The target was bis(5'-nucleosyl)-tetraphosphatase (symmetrical) from Cardiobacterium.

Target sequence: MAILAIGDVHGHYEALLRLLDKAGYGDGDELWFVGDLVNRGPDSAGVLRFVHGLARKRVVLGNHDFSILVQAQRFPGNKLQASTLEVLQADDGEELIDGLRKFPLLYADTRLQTVMSHAGLFPQWSLEQGQAASAAVSAQLRGSGYRDFLREIFGNLPNQWSSELRGMDYWRFAVNAFCRMRYLNEDGSLNLEAKDKPKKTKGLQPWFSVAQTCGWRQLFGHWASLGLRTEGNIVCLDGGYAWGGQLAAYDVENRRLAATLSAK

Starting nanobody (numbered sequentially along the chain): QVQLQESGGGLVQAGGSLRLSCAASGSTSKIAATGWYRQAPGKEREFVAGIFRNGRTYYADSVKGRFTISRDNDTVYLQMNSLKPEDTAVYYCAAFEPNYRSDGYVTEYWGQGTQVTVSS

Co-folded model of the target and the binder:
């Protein structure tokens, strides 16, 4: 039995299947997904159906997964993503969305001393603080008030962590940290605007370059311009397939890439 | 290219009914959703009702129970009952199709609008 962690799929269902074949994925294997299952690619519904059908899986939500959840709360209007419309118009669209909202923002595996999140575990948070934040957001997404939660969750503020954050401020900070983080400002607050690779972004700190309260290995995606990378205990699995790069399957137990698939 | 033509607007007494039609022509096979929007003088355009290709419908809270959206082939209807003076607006039909281009946004088509006036 292998555990294969998969980078940002972005609706590329056929590419996902080819990658898994190349990696030798079979019955009894477990798949982990770093999020961003949807958007950009031509078959977000196919990716969701495949993931929902897996018996052995761990999935965390990315910012594009959150975007489809938010957009599904209203009828199409200004600047709707085409992949959102593709999913919503499918006969099983409601079921696909309902299953998606029930995935967490953080997965922790004690045996492997590994955490997975879409963007990374906020550096000031202990594992316990990260698990609590993920659970708090999941409670909103799973609860009867999830439509109100999704209606209000988008926003860039607060971007500074405080143990005094409550309610929507706490949830919004957590979603932004788990799903959108790349750089921190010098004071440790989230910078949600900078997306370029570290060499070109002066005055900002990559989140993984500051002291990490949690010492476990971290698997993440989100940062296509960073690309496939292992650096100490951090493993970025976003090879930027949606942008002409690579889709990656990472062997979690053996700590190496099992397969990659180039978009070109 | 998709062209949308609204019809069925007019003047009606409060409590009355109207049926709006949105006829789509051109390359309509990719339309995944069609909706009605309205704009009253001095206000922003607002959503009224919509229908997806799979038949699922959505309604603004202000019209639930009074308006019904339906589709027959390339024509989408809005049955408006129990009309109120607040429903007075220009009603626009819009159609949306997926676009798998690099910008990622849907293609939008809009009709020219039909006036609905509800007198007290």
């Amino acid at each position: 039995m292998a555990i294969l962690a998969i980078g940002d799929v972005h609706g590329h269902y056929e590419a996902l299947l080819r990658l898994l074949d190349k990696a030798g994925y079979g019955d009894g294997d477990e798949l982990w997904f770093v999020g961003d299952l949807v958007n950009r690619g031509p078959d977000s519904a196919g990716v969701l159906r495949f993931v929902h059908g897996l018996a052995r899986k761990r999935v965390v939500l990315g910012n594009h997964d959150f975007s489809i959840l938010v957009q599904a709360q209203r009828f199409p209007g200004n600047k709707l993503q085409a992949s959102t419309l593709e999913v919503l118009q499918a006969d099983d669209g409601e079921e696909l969305i309902d299953g998606l909202r029930k995935f967490p923002l953080l997965y922790a595996d004690t045996r492997l001393q590994t955490v997975m999140s879409h963007a990374g575990l906020f550096p000031q948070w202990s594992l316990e603080q990260g698990q609590a934040a993920s659970a708090a957001v999941s409670a909103q997404l799973r609860g009867s008030g999830y439509r109100d939660f999704l209606r209000e969750i988008f926003g860039n503020l607060p971007n500074q962590w405080s143990s005094e954050l409550r309610g929507m401020d706490y949830w919004r900070f957590a979603v932004n940290a788990f799903c959108r983080m790349r750089y921190l400002n010098e004071d440790g607050s989230l910078n949600l605007e900078a997306k370029d690779k570290p060499k070109k972004t002066k005055g900002l700190q990559p989140w993984f370059s500051v002291a990490q309260t949690c010492g476990w290995r971290q698997l993440f995606g989100h940062w296509a311009s960073l690309g496939l990378r292992t650096e100490g205990n951090i493993v970025c699995l976003d090879g930027g397939y949606a942008w002409g790069g690579q889709l990656a399957a990472y062997d979690v137990e053996n700590r190496r890439l099992a397969a990659t698939l180039s978009a070109k | 290219q998709v062209q949308l033509q609204e019809s069925g607007g007019g003047l009606v007494q409060a409590g009355g009914s109207l049926r709006l039609s949105c006829a789509a022509s051109g390359s309509t096979s990719k339309i995944a959703a069609t909706g009605w929007y309205r704009q009253a003088p001095g206000k922003e355009r607002e959503f009224v009702a919509g229908i997806f290709r799979n038949g699922r419908t959505y309604y603004a809270d202000s019209v639930k129970g009074r308006f019904t959206i339906s589709r027959d082939n390339d024509t989408v209807y809005l049955q408006m009952n129990s009309l109120k003076p607040e429903d007075t607006a220009v009603y626009y039909c819009a159609a949306f199709e997926p676009n798998y281009r690099s910008d990622g946004y849907v293609t939008e088509y809009w009709g020219q609008g039909t006036q609905v006036t509800v007198s007290s």

All structures here were modeled, and every effect on binding is a prediction drawn from them rather than a measurement.

## Design 1: F52I and V106A

Combining F52I in CDR2 with V106A in CDR3 left predicted binding about the same as that of the starting nanobody, the initial template. Phe52 had rested against target Phe75, Pro76, Leu85 and Leu88, whereas the smaller isoleucine met only Phe75 and Gln89. Ala106 kept the backbone hydrogen bond to target Leu80 but gave up valine's packing against Leu80, Ala82 and Leu85. The contacts do not explain why losing this much nonpolar packing went unpenalized. Neither mutation was kept.

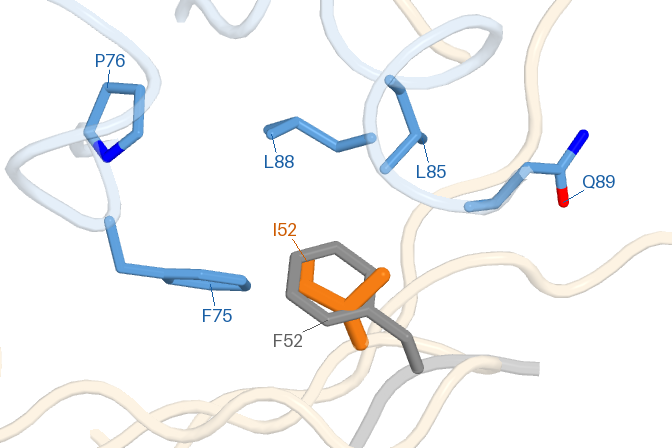
F52I beside target Phe75, Pro76, Leu85, Leu88 and Gln89, with the old side chain in gray, the new one in orange and target residues in blue. Here and below, any dashes link polar atoms that lie close in one sampled model; some don't hold up in repeat predictions, and the text doesn't count them.

## Design 2: S102Q and V106Y

With S102Q and V106Y, both in CDR3, the design came out level with the template in the prediction. Neither serine nor glutamine at position 102 made lasting contact with the target. Tyr106 lay against target Pro76, Leu80 and Leu85 and hydrogen-bonded to the backbone of Gly77 and Lys79, but valine's backbone bond to Leu80 and its contact with Ala82 disappeared. Binder Tyr100 also lost its packing on target Glu86. Gains and losses may have canceled, and the template was unchanged.

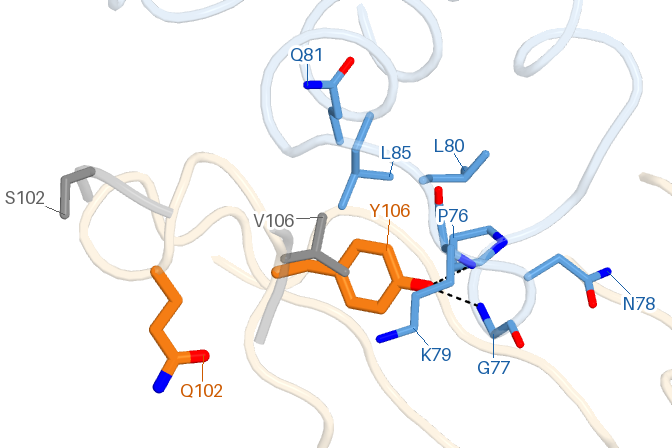
V106Y and S102Q, shown with the target stretch from Pro76 to Gln81 and with Leu85.

## Design 3: Y58R and P98E

Predicted binding was weaker after Y58R in CDR2 and P98E in CDR3. Arg58 preserved tyrosine's contact with target Phe75 and added a hydrogen bond to the backbone of Ala72. Pro98 had packed against target Leu85, which glutamate only grazed. Elsewhere, binder Asn54 lost its hydrogen bond to the target Leu88 backbone, although some new packing formed in CDR3. Placing charges beside nonpolar side chains may have been costly, as may freeing a loop that proline had stiffened, but the effects could not be separated. Both mutations were dropped.

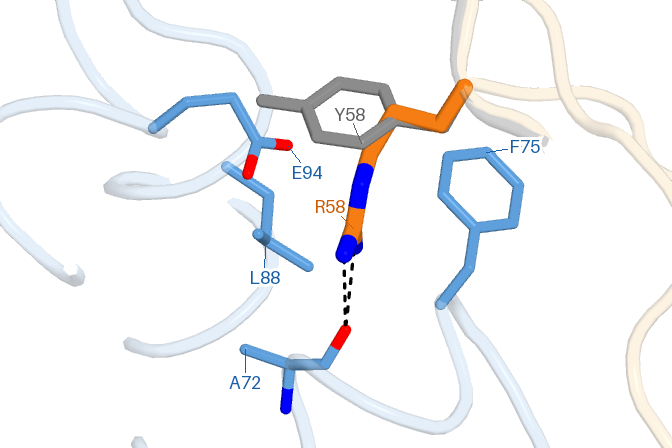
Y58R with target Ala72, Phe75, Leu88 and Glu94, with the old binder overlaid on the new pose.

## Design 4: Y100F

The CDR3 mutation Y100F came out ahead in the prediction. Tyr100 had contacted target Pro42 and Glu86. Phenylalanine retained these and also reached Gly41, Ala82 and Ser83, while binder Val106 lost its contact with Ala82. Without its hydroxyl, the ring probably settled more easily between the target's Gly41–Pro42 loop and the helix carrying Ala82. This design became the template.

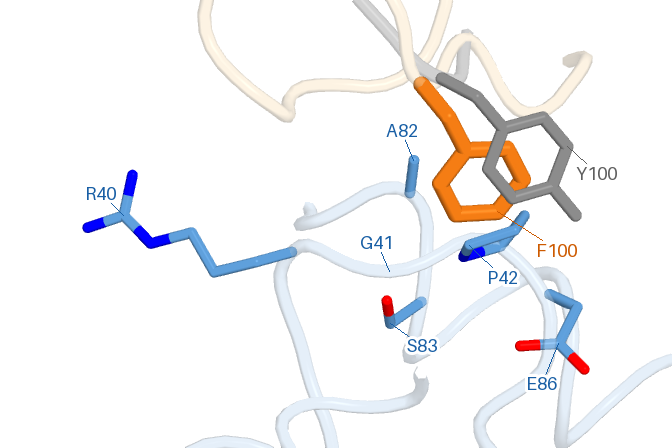
Y100F among target Arg40, Gly41, Pro42, Ala82, Ser83 and Glu86.

## Design 5: F100R

At the same position, F100R made predicted binding weaker. Arginine hydrogen-bonded to the backbone of target Gly41 but reproduced none of the ring's packing, and it formed no salt bridge with the nearby Glu86. Binder Val106 regained its contact with target Ala82. A flexible, charged side chain appeared to be a poor substitute for a flat nonpolar one here, and Phe100 stayed.

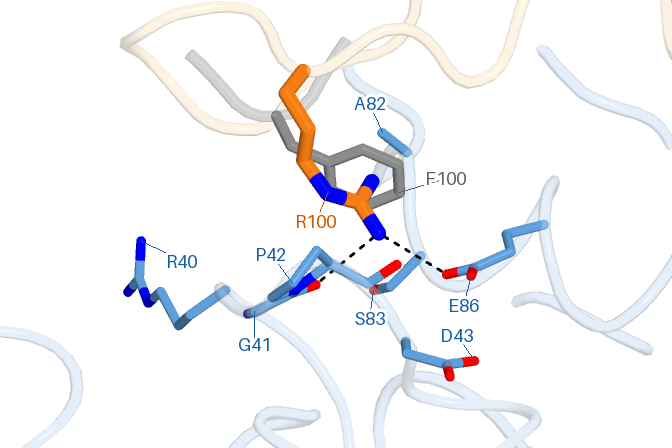
F100R with the target loop from Arg40 to Asp43 and with Ala82, Ser83 and Glu86.

## Design 6: A32G

Predicted binding was stronger with A32G in CDR1. The alanine methyl group had pressed against target Leu85 and Gln89, while glycine made only glancing contact with them. No new interaction appeared, so the contacts alone do not account for the gain. Removing the methyl group may have eased crowding against the helix or allowed a more favorable loop conformation. Gly32 joined Phe100 in the template.

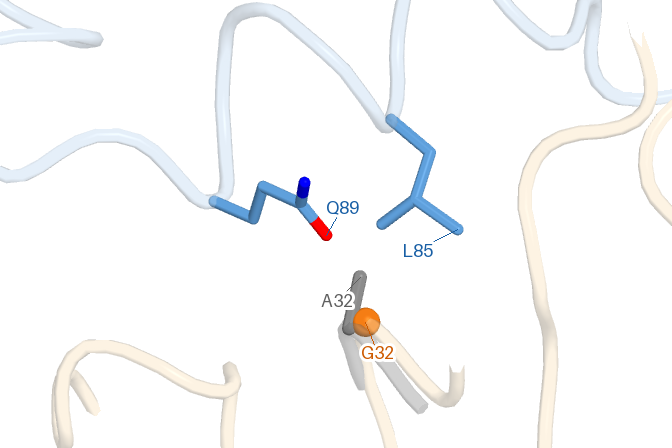
A32G opposite target Leu85 and Gln89.

## Design 7: A33I and Y105H

The pair A33I in CDR1 and Y105H in CDR3 came out far behind in the prediction. Ile33 added target Leu85 to alanine's contact with Phe75. His105 lost tyrosine's packing against target Lys79 and Gln81 and merely brushed Leu80, Gln81 and Ala82. In addition, binder Phe52 and Phe96 no longer packed on target Pro76, nor binder Asn54 on target Ala90. The branched isoleucine may have displaced its neighbors, or the smaller, more polar histidine may have loosened CDR3. Neither was tested alone, and neither was kept.

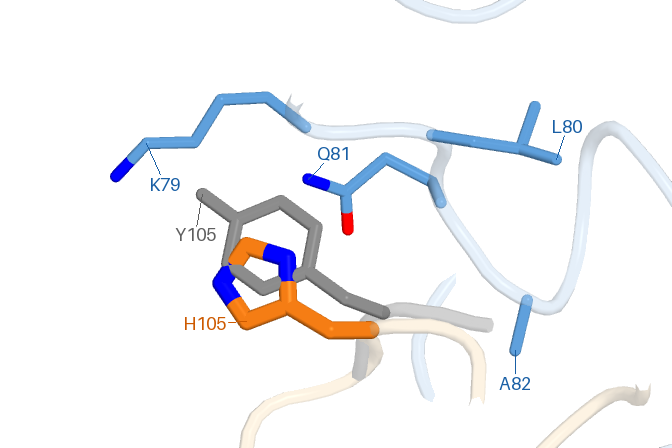
Y105H beside target Lys79, Leu80, Gln81 and Ala82.

## Design 8: F100W

F100W gave weaker predicted binding than the template. Like phenylalanine, tryptophan lay against target Gly41, Pro42, Ala82 and Ser83, but it lost Glu86 and gained no new partner. The larger ring system probably fitted the space between loop and helix less well. Phe100 was retained.

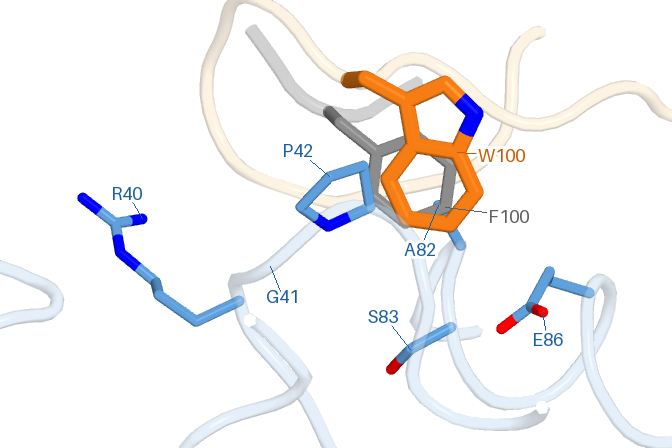
F100W with target Arg40, Gly41, Pro42, Ala82, Ser83 and Glu86.

## Design 9: G50M and F96Y

Introducing G50M in CDR2 and F96Y in CDR3 put the design behind in the prediction. The nanobody shifted on the target, and position 50 went from skimming target Phe75 to skimming Arg74. Phe96 had packed against target Pro76 and Gly77, whereas Tyr96 hydrogen-bonded to Arg74 and leaned on Leu80. Binder Tyr37 exchanged its hydrogen bond to the target Pro76 backbone for one to Arg74, and binder Ala33 and Phe47 came away from Phe75. Added bulk at either position may have disturbed the fit around Phe75 and Pro76 more than the new bonds could offset. The template stood.

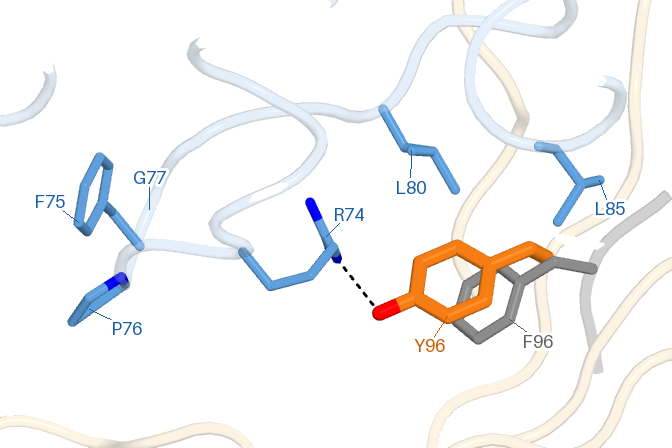
F96Y with target Arg74, Phe75, Pro76, Gly77, Leu80 and Leu85.

## Design 10: F100Y

Restoring tyrosine through F100Y, now alongside Gly32, made predicted binding weaker. Tyr100 kept all of phenylalanine's contacts and added a hydrogen bond to target Glu86, and binder Phe96 gained packing on target Phe75. The contacts therefore do not explain the decline, though it agreed with design 4. Removing water from the hydroxyl and the carboxylate may have cost more than their bond returned. The mutation was not adopted.

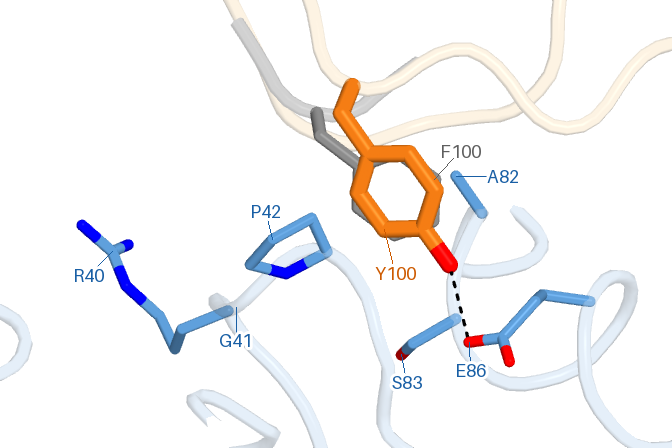
F100Y near target Arg40, Gly41, Pro42, Ala82, Ser83 and Glu86.

## Design 11: F100Y and V106A

When F100Y was paired with V106A, the design came out behind the template in the prediction. Tyr100 again hydrogen-bonded to target Glu86, but its packing was limited to Pro42, Ala82 and Ser83. Ala106 held the backbone bond to target Leu80 while losing valine's side-chain contacts with Leu80 and Leu85. Because F100Y alone had already been unfavorable, any further cost of V106A remained uncertain. Both were discarded.

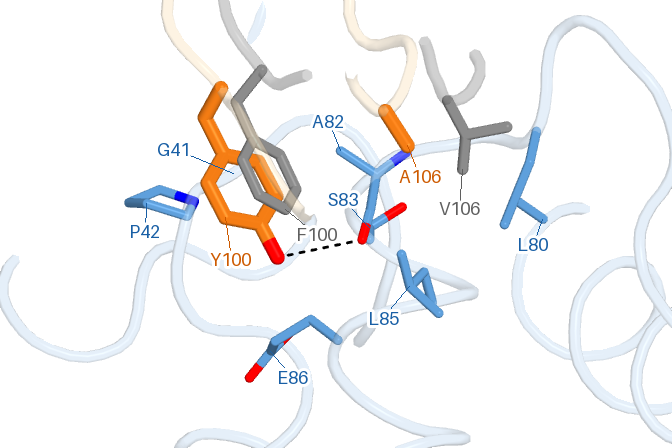
F100Y and V106A with target Gly41, Pro42, Leu80, Ala82, Ser83, Leu85 and Glu86.

## Design 12: Y105F

Y105F in CDR3 made no appreciable difference to predicted binding. Phenylalanine rested against target Lys79 and Gln81 just as tyrosine had, suggesting that the ring supplied the contact and the hydroxyl mattered little. The template kept Tyr105.

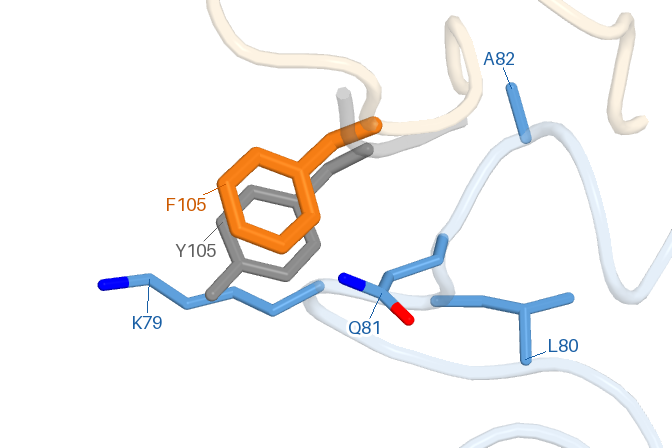
Y105F alongside target Lys79, Leu80, Gln81 and Ala82.

## Design 13: Y105W

Predicted binding was about the same with Y105W. Tryptophan maintained the contacts with target Lys79 and Gln81 and extended to Leu80. This site seemed more tolerant of ring size than position 100, but the extra surface brought no evident benefit, and Tyr105 remained.

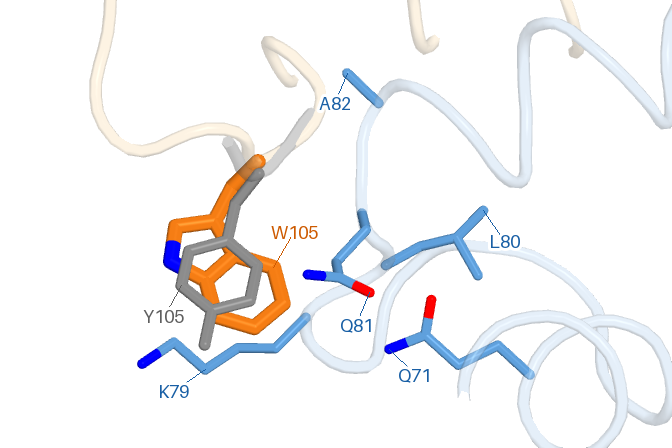
Y105W with target Gln71, Lys79, Leu80, Gln81 and Ala82.

## Design 14: I51F and F52Y

The adjacent CDR2 mutations I51F and F52Y made predicted binding stronger. Position 51 had only marginal contact with target Phe75 as either residue. Tyr52 preserved phenylalanine's packing against target Phe75, Pro76, Leu85 and Leu88 and also reached Gln89. That broader coverage may have helped, or Phe51 may have acted indirectly on the shape of the loop, so neither could be credited alone. Both were carried forward.

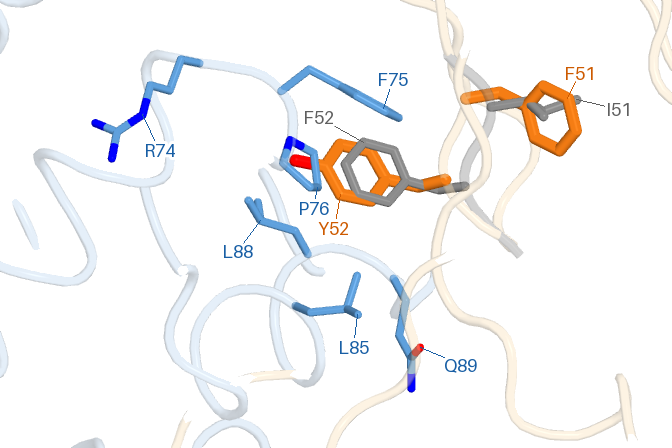
F52Y and I51F with target Arg74, Phe75, Pro76, Leu85, Leu88 and Gln89.

## Final design and target preferences

Design 14 was the best overall. It carried A32G, I51F, F52Y and Y100F, had a confidently modeled interface, and came out far ahead of the starting nanobody in the prediction.

Final sequence: QVQLQESGGGLVQAGGSLRLSCAASGSTSKIGATGWYRQAPGKEREFVAGFYRNGRTYYADSVKGRFTISRDNDTVYLQMNSLKPEDTAVYYCAAFEPNFRSDGYVTEYWGQGTQVTVSS

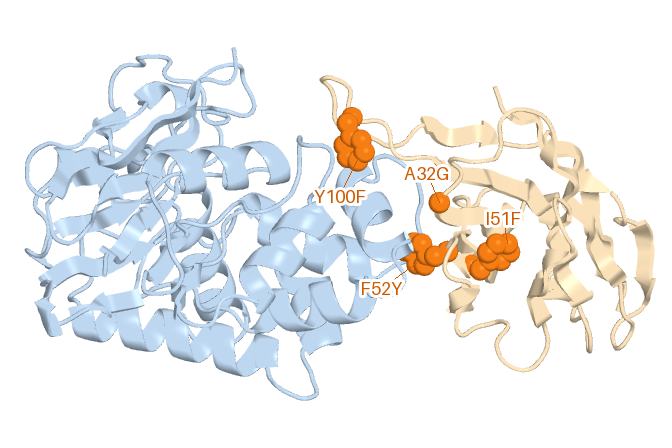
The final complex, with the target in pale blue, the binder in pale orange and side chains that differ from the start as orange spheres.

The predictions favored aromatic packing around target Phe75 and Pro76, supplied by binder Phe47, Tyr52, Tyr58 and Phe96, with Tyr37 bonded to the Pro76 backbone. Binder Pro98 and Val106 covered target Leu85, and Gly104 and Val106 made backbone hydrogen bonds to target Ala82 and Leu80, respectively. Binder Asn54 bonded to the backbone of target Leu88 and Ala90, and Arg56 formed a salt bridge with Glu94, although neither position was varied.

The clearest preference was for phenylalanine at binder position 100, between target Gly41–Pro42 and the helix, over tyrosine, tryptophan or arginine. Glycine was favored over alanine at position 32, and Phe51 with Tyr52 as a pair. Tyrosine, phenylalanine and tryptophan served about equally at position 105, and position 106 tolerated change in some combinations.

The predictions argued against A33I with Y105H most strongly, and also against the charged pair Y58R with P98E and the bulkier pair G50M with F96Y. Overall, they favored well-fitted rings and an undisturbed arrangement around target Phe75 and Pro76 over additional hydrogen bonds.